# Nanobody variants against a Pseudomonas CBM-cenC domain-containing protein

The target is a CBM-cenC domain-containing protein from an unclassified Pseudomonas.

Target sequence, possibly a single domain: MIGNKLATHQENLILNGDFSQGEEHWRLNAPVEIRDGYCYASGGGSADQSDVKLKPGTYRLSFEGLFLDETKSYVNVALEMSNLRLQLFVRPGADYVTYSVGFSVPKPSHGDVDLLSVMLIGQGAGGKFRNVKLVLDEA

Starting nanobody, numbered sequentially rather than by an antibody scheme: QVQLVESGGALVQPGGSLRLSCAASGFTGSILLARWYRQAPGKEREWVAGMSLQDGITSYEDSVKGRFTISRDDARNTVYLQMNSLKPEDTAVYYCNVIYFRQYWGQGTQVTVSS

A model of the two together, with the target as the first chain:
């Protein structure tokens, strides 16, 4: 496709990833809170979506993060059938930074889909997560 | 099969101590985070303590800080909550939670602090 209009067809597989619908679709485990357009997590608090069904293919997960101090806060991406776990650790800074990772979902040994979990995990003083996206990556 | 089993809950007098255990089985890789929650009758479940199993950093809810200690025994694949100076307000069902591929919960253990 010349000019690439696919952005209008790259559906976000993470529901309420921009947090515009409050806590909807997210399981929250304190210390965590949802505010206008972001999730704040600290002290081992988390927000997650699980059982996201993915067919074989190549995907890209992204999020924006704003973290005030040096922490071990991260986003965990896990595929249960593939036994795959990826962690995107964040760095402190004054402004939101975009984090991104691509990964492949192989054909599972049983059934047609893998089960993905995306977990936003705040450590120490923590920070803000926003605009969590998971899209099929056609590149 | 992933399984978490809490134990150690009991009836205890104010000022007493208990140690809760959370025995984990069925994990083929490392657990990322272990947490303790509690739920008193008629209340929402609340966070008590957490430990990153990657670096050992611990965090505590303010009302338990200095009285409760989360710890681990990697050889036994077990997480503990040592509870000292117990108060009637600590009465609750205590739940273990871990992060692995997803979050997992134990079934809970009852702690009752009463005269």
């Amino acid at each position: 496709m010349i000019g690439n209009k696919l952005a209008t067809h790259q559906e976000n597989l993470i529901l309420n990833g921009d947090f515009s619908q409050g806590e909807e679709h997210w399981r929250l485990n304190a210390p965590v809170e949802i505010r206008d357009g972001y999730c704040y997590a600290s002290g081992g608090g988390s927000a997650d979506q699980s059982d996201v069904k993915l067919k074989p293919g190549t995907y890209r997960l992204s999020f924006e993060g704003l973290f005030l101090d040096e922490t071990k806060s991260y986003v965990n991406v896990a595929l249960e059938m593939s036994n795959l776990r990826l962690q995107l650790f964040v760095r402190p800074g004054a402004d939101y930074v975009t984090y991104s990772v691509g990964f492949s979902v192989p054909k599972p040994s049983h059934g047609d889909v893998d089960l993905l979990s995306v977990m936003l995990i705040g450590q120490g003083a923590g920070g803000k997560f926003r605009n969590v996206k998971l899209v099929l990556d056609e590149a | 099969q992933v399984q978490l089993v809490e134990s150690g809950g009991a009836l205890v007098q104010p000022g007493g101590s208990l140690r809760l255990s959370c025995a984990a089985s069925g994990f083929t890789g490392s657990i990322l985070l272990a947490r303790w929650y509690r739920q008193a009758p008629g209340k929402e479940r609340e966070w008590v303590a957490g430990m990153s199993l990657q670096d050992g950093i611990t965090s505590y809810e303010d009302s338990v800080k200095g009285r409760f200690t989360i710890s681990r025994d990697d050889a036994r694949n077990t997480v503990y909550l040592q509870m000292n100076s117990l108060k009637p307000e600590d009465t609750a069902v205590y739940y273990c939670n871990v992060i692995y591929f997803r979050q997992y919960w134990g079934q809970g253990t009852q702690v009752t602090v009463s005269s």

All structures and outcomes here are computed predictions, not laboratory measurements.

## Variant 1

Q: What does L32P+Q54L+R102D do to target engagement?

A: Predicted engagement is much weaker, so the starting design remains the parent sequence. In CDR3, binder Arg102 forms salt bridges with target Asp51 and Glu80, whereas aspartate only grazes target Met119. In CDR2, Leu54 rests against target Phe89 but cannot keep glutamine's hydrogen bond to target Gln87. In CDR1, Pro32 meets target Tyr74 instead of Asn76. The whole binder also shifts, and no single replacement can be blamed.

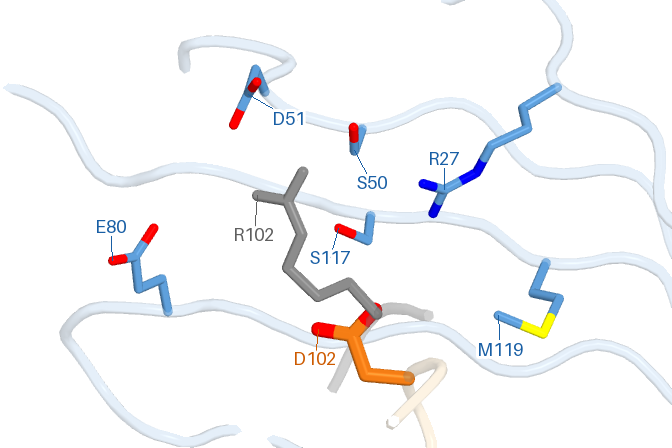
R102D with target Arg27, Asp51, Glu80 and Met119, showing the old side chain in gray, the new in orange and target residues in blue. Throughout, dashed lines are the polar contacts of just the one model drawn; the text goes by what most predictions agree on, which may be fewer bonds.

## Variant 2

Q: With T28V+S30W+N97L, does the binder become less sticky toward the target?

A: Yes, it is predicted to be far less sticky, and the parent sequence stays. In the parent, binder Thr28 and Asn97 only brush target Asn83 and Asn29, respectively, while binder Ser30 has a backbone hydrogen bond with target Arg85. All three polar side chains become hydrophobic, but the variant cannot be placed reliably on the target, so the cause is unresolved.

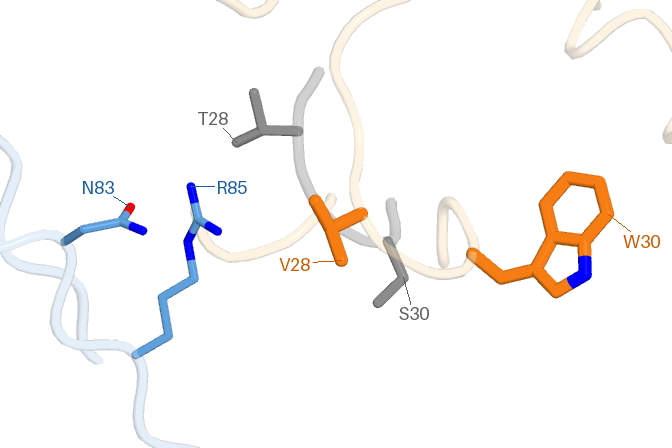
S30W and T28V with target Asn83 and Arg85.

## Variant 3

Q: Is L33F+Q54V+F101W a stronger binder than the parent sequence, or a weaker one?

A: A much weaker one in the prediction, so it is dropped. Binder Leu33 in CDR1 lies against target Gly44, binder Gln54 bonds to target Gln87, and binder Phe101 in CDR3 covers target Ala78 to Glu80 and Asn83 to Arg85. Larger side chains may crowd these sites, and valine cannot make glutamine's bond, but no dependable complex emerges to check either idea.

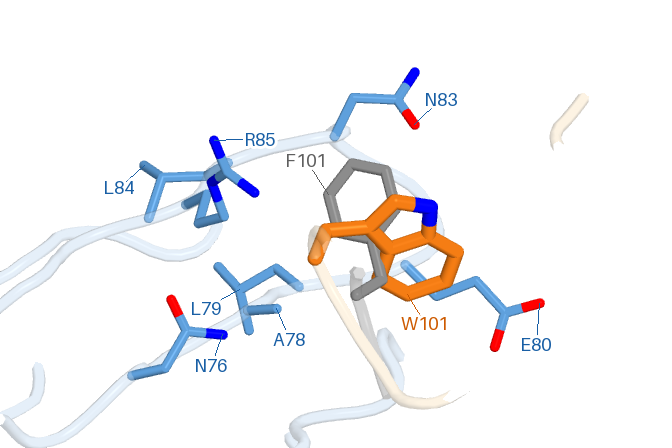
F101W with target Ala78, Glu80, Asn83 and Arg85.

## Variant 4

Q: L32R would impair recognition of the target. True?

A: True, modelled recognition is severely impaired, and the parent sequence is kept. Binder Leu32 sits against target Asn76, and arginine alone is enough to leave the binding arrangement uncertain. Its length or positive charge probably suits this spot poorly.

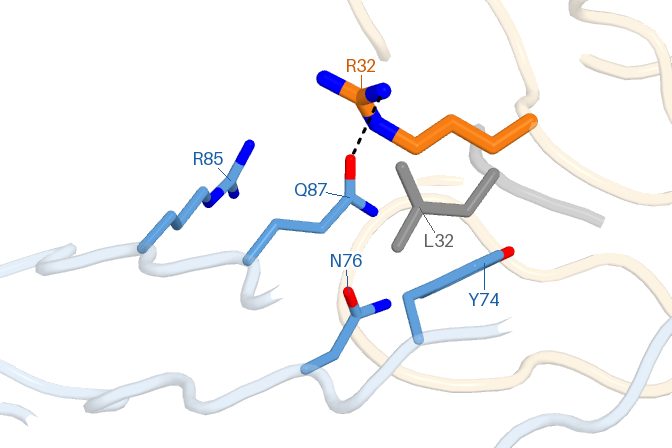
L32R with target Tyr74, Asn76, Arg85 and Gln87.

## Variant 5

Q: What consequence does L33Y+S52N+R102Q have for engagement?

A: Far weaker engagement is expected, so nothing carries forward. Tyrosine adds bulk where binder Leu33 meets target Gly44, and asparagine enlarges binder Ser52, a CDR2 residue just touching target Gln123. Glutamine removes the charge behind binder Arg102's salt bridges. Without a credible structure for the variant, these effects cannot be separated.

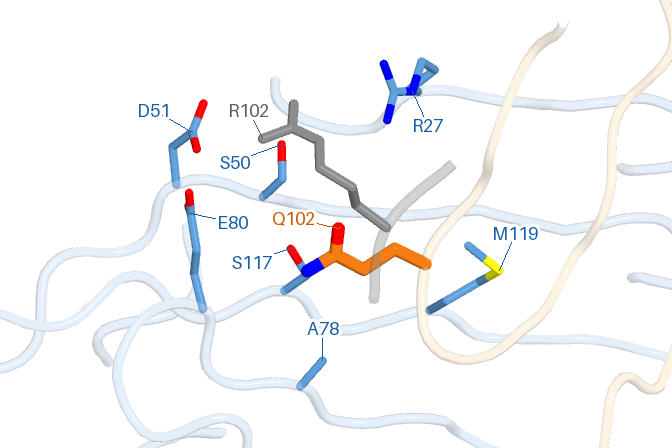
R102Q with target Arg27, Asp51 and Glu80.

## Variant 6

Q: Does S30L+L32N+R102T make the binder less sticky?

A: No, it is predicted to be stickier, and this becomes the parent sequence. Where leucine only rested against target Asn76, the amide of binder Asn32 allows a hydrogen bond, and the residue also contacts target Tyr74. Binder Leu30 loses the backbone bond with target Arg85 and finds no steady partner.

Binder Thr102 lightly touches target Ala78, Ser117 and Met119. It gives up both salt bridges, but also removes a positive charge near target Arg27, which may compensate. Nearby, binder Phe101 trades target Ala78 and Asn83 for Asn76 and Leu86, and binder Gln103 gains target Met119. The credit belongs to the three replacements as a set.

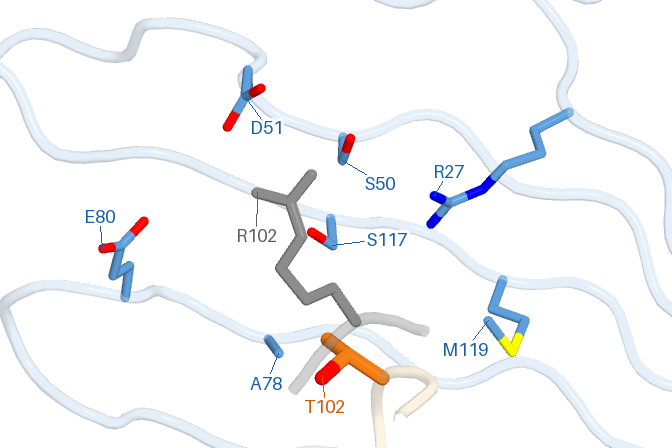
R102T with target Arg27, Asp51, Ala78, Glu80, Ser117 and Met119.

## Variant 7

Q: Which better describes F101N: stronger than the parent sequence, or weaker?

A: Much weaker, as computed, and it is not adopted. Binder Phe101 lies against target Asn76, Arg85 and Leu86, with a backbone hydrogen bond to that Asn76. With asparagine there is no reliable placement, which suggests that a small polar group cannot stand in for the ring's broad surface.

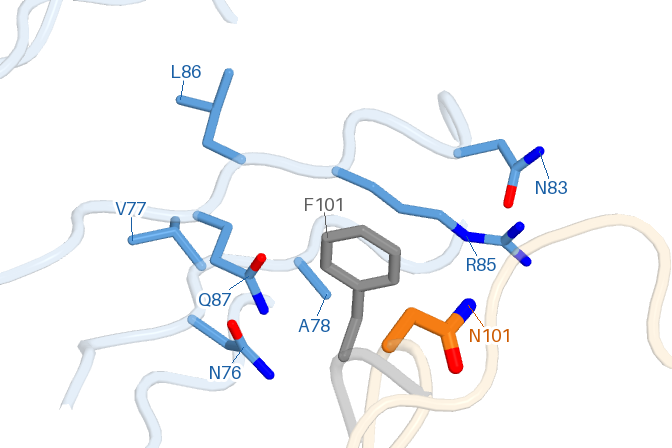
F101N laid onto the parent's pose, with target Asn76, Arg85 and Leu86.

## Variant 8

Q: Is it true that Y100N would impair recognition?

A: Yes, predicted recognition falls sharply, so tyrosine stays. Binder Tyr100 in CDR3 only skims target Arg85. Asparagine makes no steady contact, and the hydrogen bond from binder Asn32 to target Asn76 also disappears. So light a direct contact hardly explains the size of the loss; the ring may help hold the binding loops in shape.

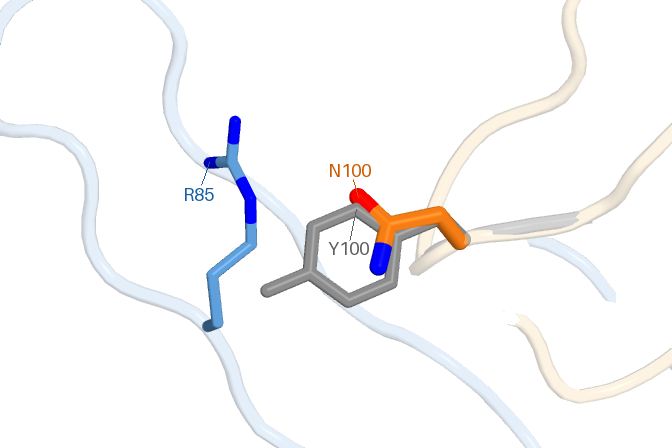
Y100N with target Arg85.

## Variant 9

Q: How does N32D+L33V+S52L affect target engagement?

A: Modelled engagement is far weaker, leaving the parent sequence unchanged. Aspartate puts a charge where binder Asn32 meets target Tyr74 and Asn76, and removes a hydrogen-bond donor. Valine shortens the side chain facing target Gly44, while leucine adds hydrophobic bulk beside target Gln123. Any of these could matter, as the new contacts cannot be assigned.

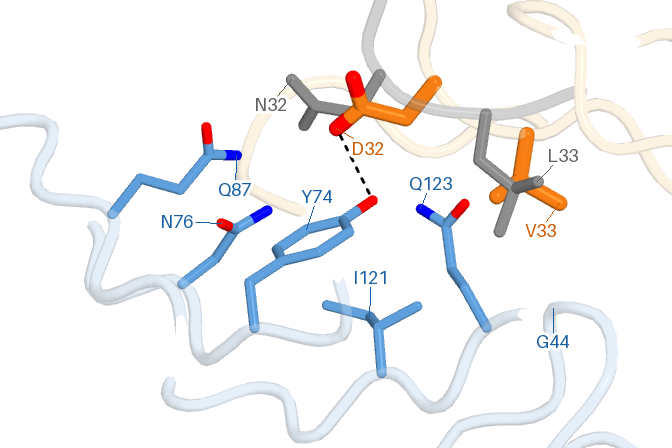
N32D and L33V with target Gly44, Tyr74, Asn76 and Gln123.

## Variant 10

Q: Is the binder less sticky with R35H?

A: Yes, it is expected to be much less sticky, so arginine is retained. Binder Arg35 in CDR1 hydrogen-bonds to target Ser46 and the backbone of target Gly44. Histidine is shorter and mostly uncharged, and probably cannot reach both partners. The variant has no well-defined position on the target.

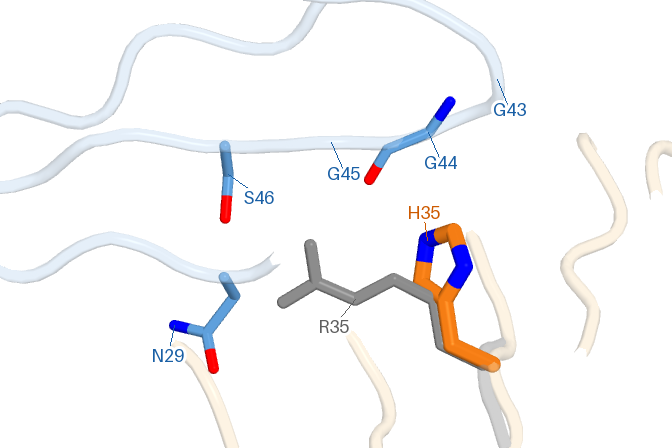
R35H laid onto the parent's pose, with target Asn29, Gly44 and Ser46.

## Variant 11

Q: Does L33N give a stronger binder than the parent sequence, or a weaker one?

A: A stronger one by prediction, and it becomes the parent sequence. Binder Leu33 simply leans on target Gly44, whereas Asn33 hydrogen-bonds to target Tyr74 and Gln123. Binder Ser52 also gains a bond to that Gln123, and binder Ile99 now reaches target Ile121. This isolated replacement suggests that a compact amide satisfies polar groups that leucine leaves unused.

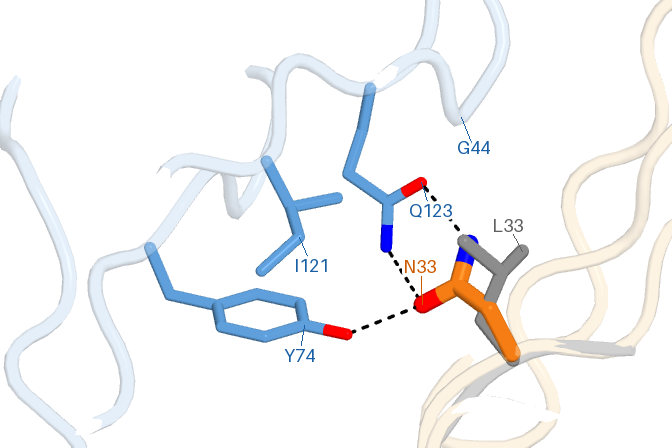
L33N with target Gly44, Tyr74, Ile121 and Gln123.

## Variant 12

Q: R35Y+S59G+T102P would impair recognition. True?

A: True, computed recognition is greatly impaired, and the variant is set aside. Tyrosine is unlikely to reproduce binder Arg35's contacts with target Asn29, Gly44 and Ser46. Glycine removes the side chain of binder Ser59, which adjoins target Gly43, and proline constrains CDR3 near target Met119. No trustworthy complex shows which matters most, although R35H already points to position 35 as sensitive.

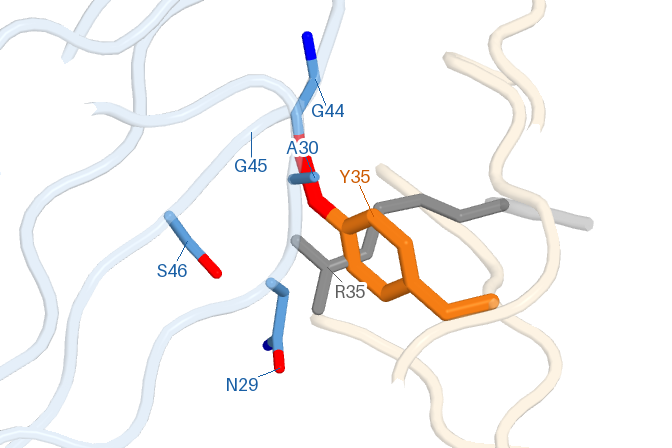
R35Y with target Asn29, Gly44 and Ser46.

## Variant 13

Q: What happens to engagement with N33R?

A: Weaker engagement is predicted, so asparagine stays. Binder Arg33 keeps a hydrogen bond to target Gln123 and touches target Gly44, but loses the bond to target Tyr74. Binder Ser52 also loses its bond to target Gln123. A new bond from binder Ser59 to the backbone of target Gly43 apparently does not compensate. The shorter amide seems to fit this network better.

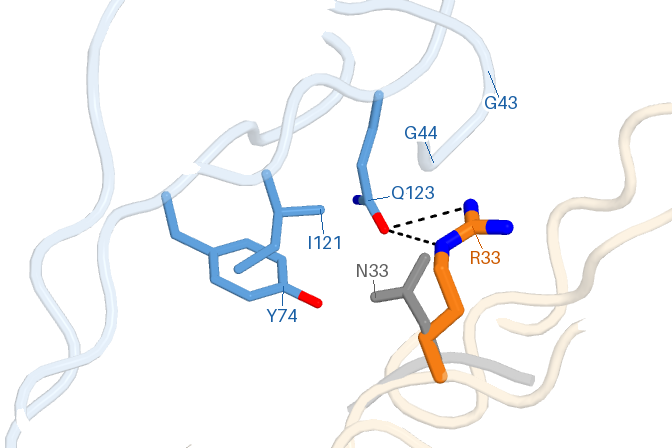
N33R with target Gly43, Gly44, Tyr74 and Gln123.

## Variant 14

Q: Does the binder lose stickiness with T102A?

A: Yes, it is modelled as less sticky, and threonine is kept. Binder Thr102 grazes target Ala78, Ser117 and Met119, while alanine reaches only the last. Binder Gln54 gains contact with target Phe89, so the contacts give no clear explanation. Threonine may fill the space better or support the loop's shape.

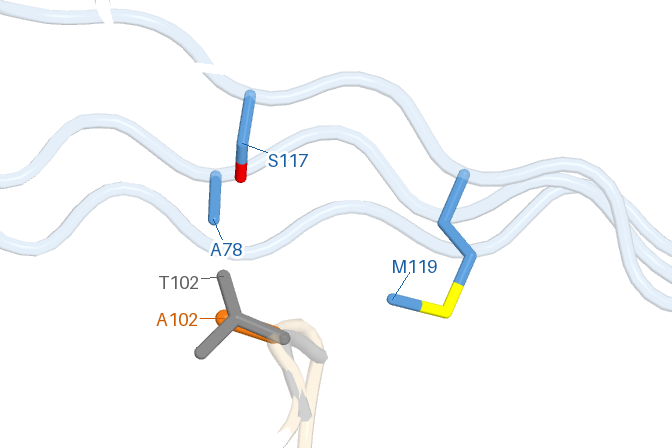
T102A with target Ala78, Ser117 and Met119.

## Variant 15

Q: Compared with the parent sequence, is F101I stronger or weaker?

A: Weaker in the prediction, so phenylalanine remains. Binder Ile101 preserves the backbone bond to target Asn76 and the contact with target Arg85, but lacks the ring's packing against target Asn76 and Leu86. Binder Asn32 switches its hydrogen bond from target Asn76 to Gln87, binder Gln54 loses its own bond to that Gln87, and binder Tyr100 loses contact with target Arg85. Hydrophobicity alone seems insufficient; the ring's size and flatness probably matter too.

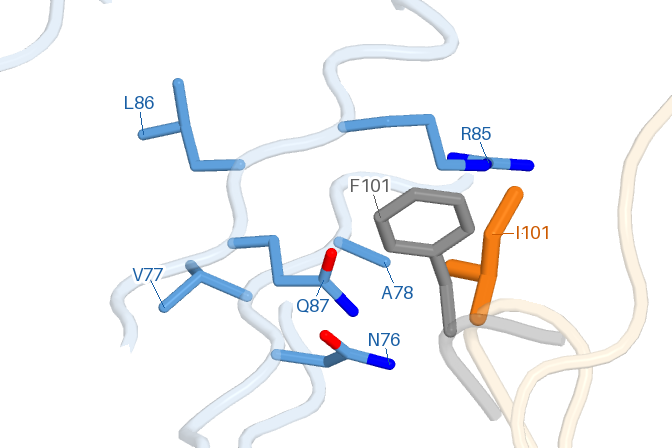
F101I with target Asn76, Arg85, Leu86 and Gln87.

## Variant 16

Q: Is it true that N33I+I99V+F101N would impair recognition?

A: Yes, a large loss is predicted, and the parent sequence stands. Isoleucine cannot make binder Asn33's bonds to target Tyr74 and Gln123, valine shortens binder Ile99 over target Met119 and Ile121, and asparagine removes binder Phe101's ring. The variant cannot be positioned with confidence. F101N was very damaging alone in an earlier parent, but its share here is unknown.

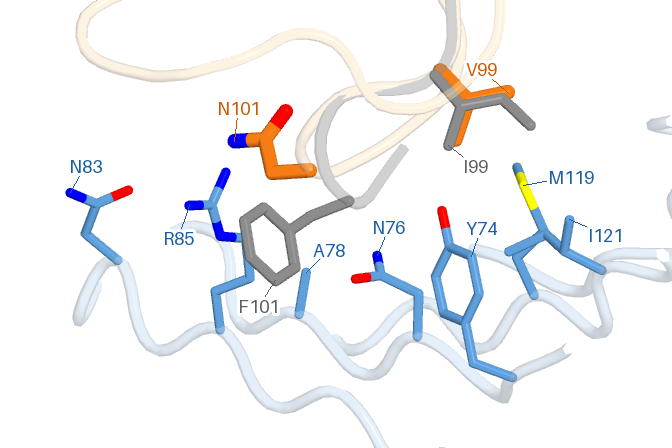
F101N and I99V with target Asn76, Arg85, Met119 and Ile121.

## What this target wants from a binder

The best design is variant 11, which carries S30L+L32N+L33N+R102T and is predicted to bind far better than the start, with a confidently modelled interface.

Final sequence: QVQLVESGGALVQPGGSLRLSCAASGFTGLINNARWYRQAPGKEREWVAGMSLQDGITSYEDSVKGRFTISRDDARNTVYLQMNSLKPEDTAVYYCNVIYFTQYWGQGTQVTVSS

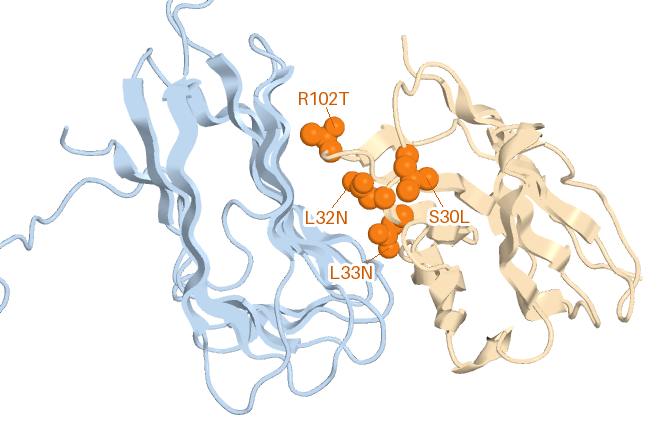
The final complex, with the target in pale blue, the binder in pale orange and side chains that differ from the start as orange spheres.

In CDR1, the predictions favor compact, neutral hydrogen-bonding side chains at binder positions 32 and 33: Asn32 for target Tyr74 and Asn76, and Asn33 for target Tyr74 and Gln123. Only Asn33's benefit is shown in isolation. At binder position 35 they favor arginine, which reaches target Gly44 and Ser46.

In CDR3, they favor the aromatic rings of binder Tyr100, beside target Arg85, and Phe101, across target Asn76, Arg85 and Leu86. At binder position 102, threonine does better than alanine, and the original salt bridges are dispensable, at least alongside S30L+L32N.

Other modelled contacts are never tested singly. Binder Ile99 covers target Met119 and Ile121, binder Gln103 bonds to target Asn29 and Asp48, and binder Ser52 and Gln54 bond to target Gln123 and Gln87, respectively. The binder's framework residues Tyr37 and Trp47 meet the target from Asn29 to Pro31.

The predictions argue against arginine at binder position 32 or 33, histidine at 35, asparagine at 100 or 101, isoleucine at 101 and alanine at 102. Overall, they favor matching the target's polar groups with short amides while keeping the binder's Arg35, Tyr100 and Phe101.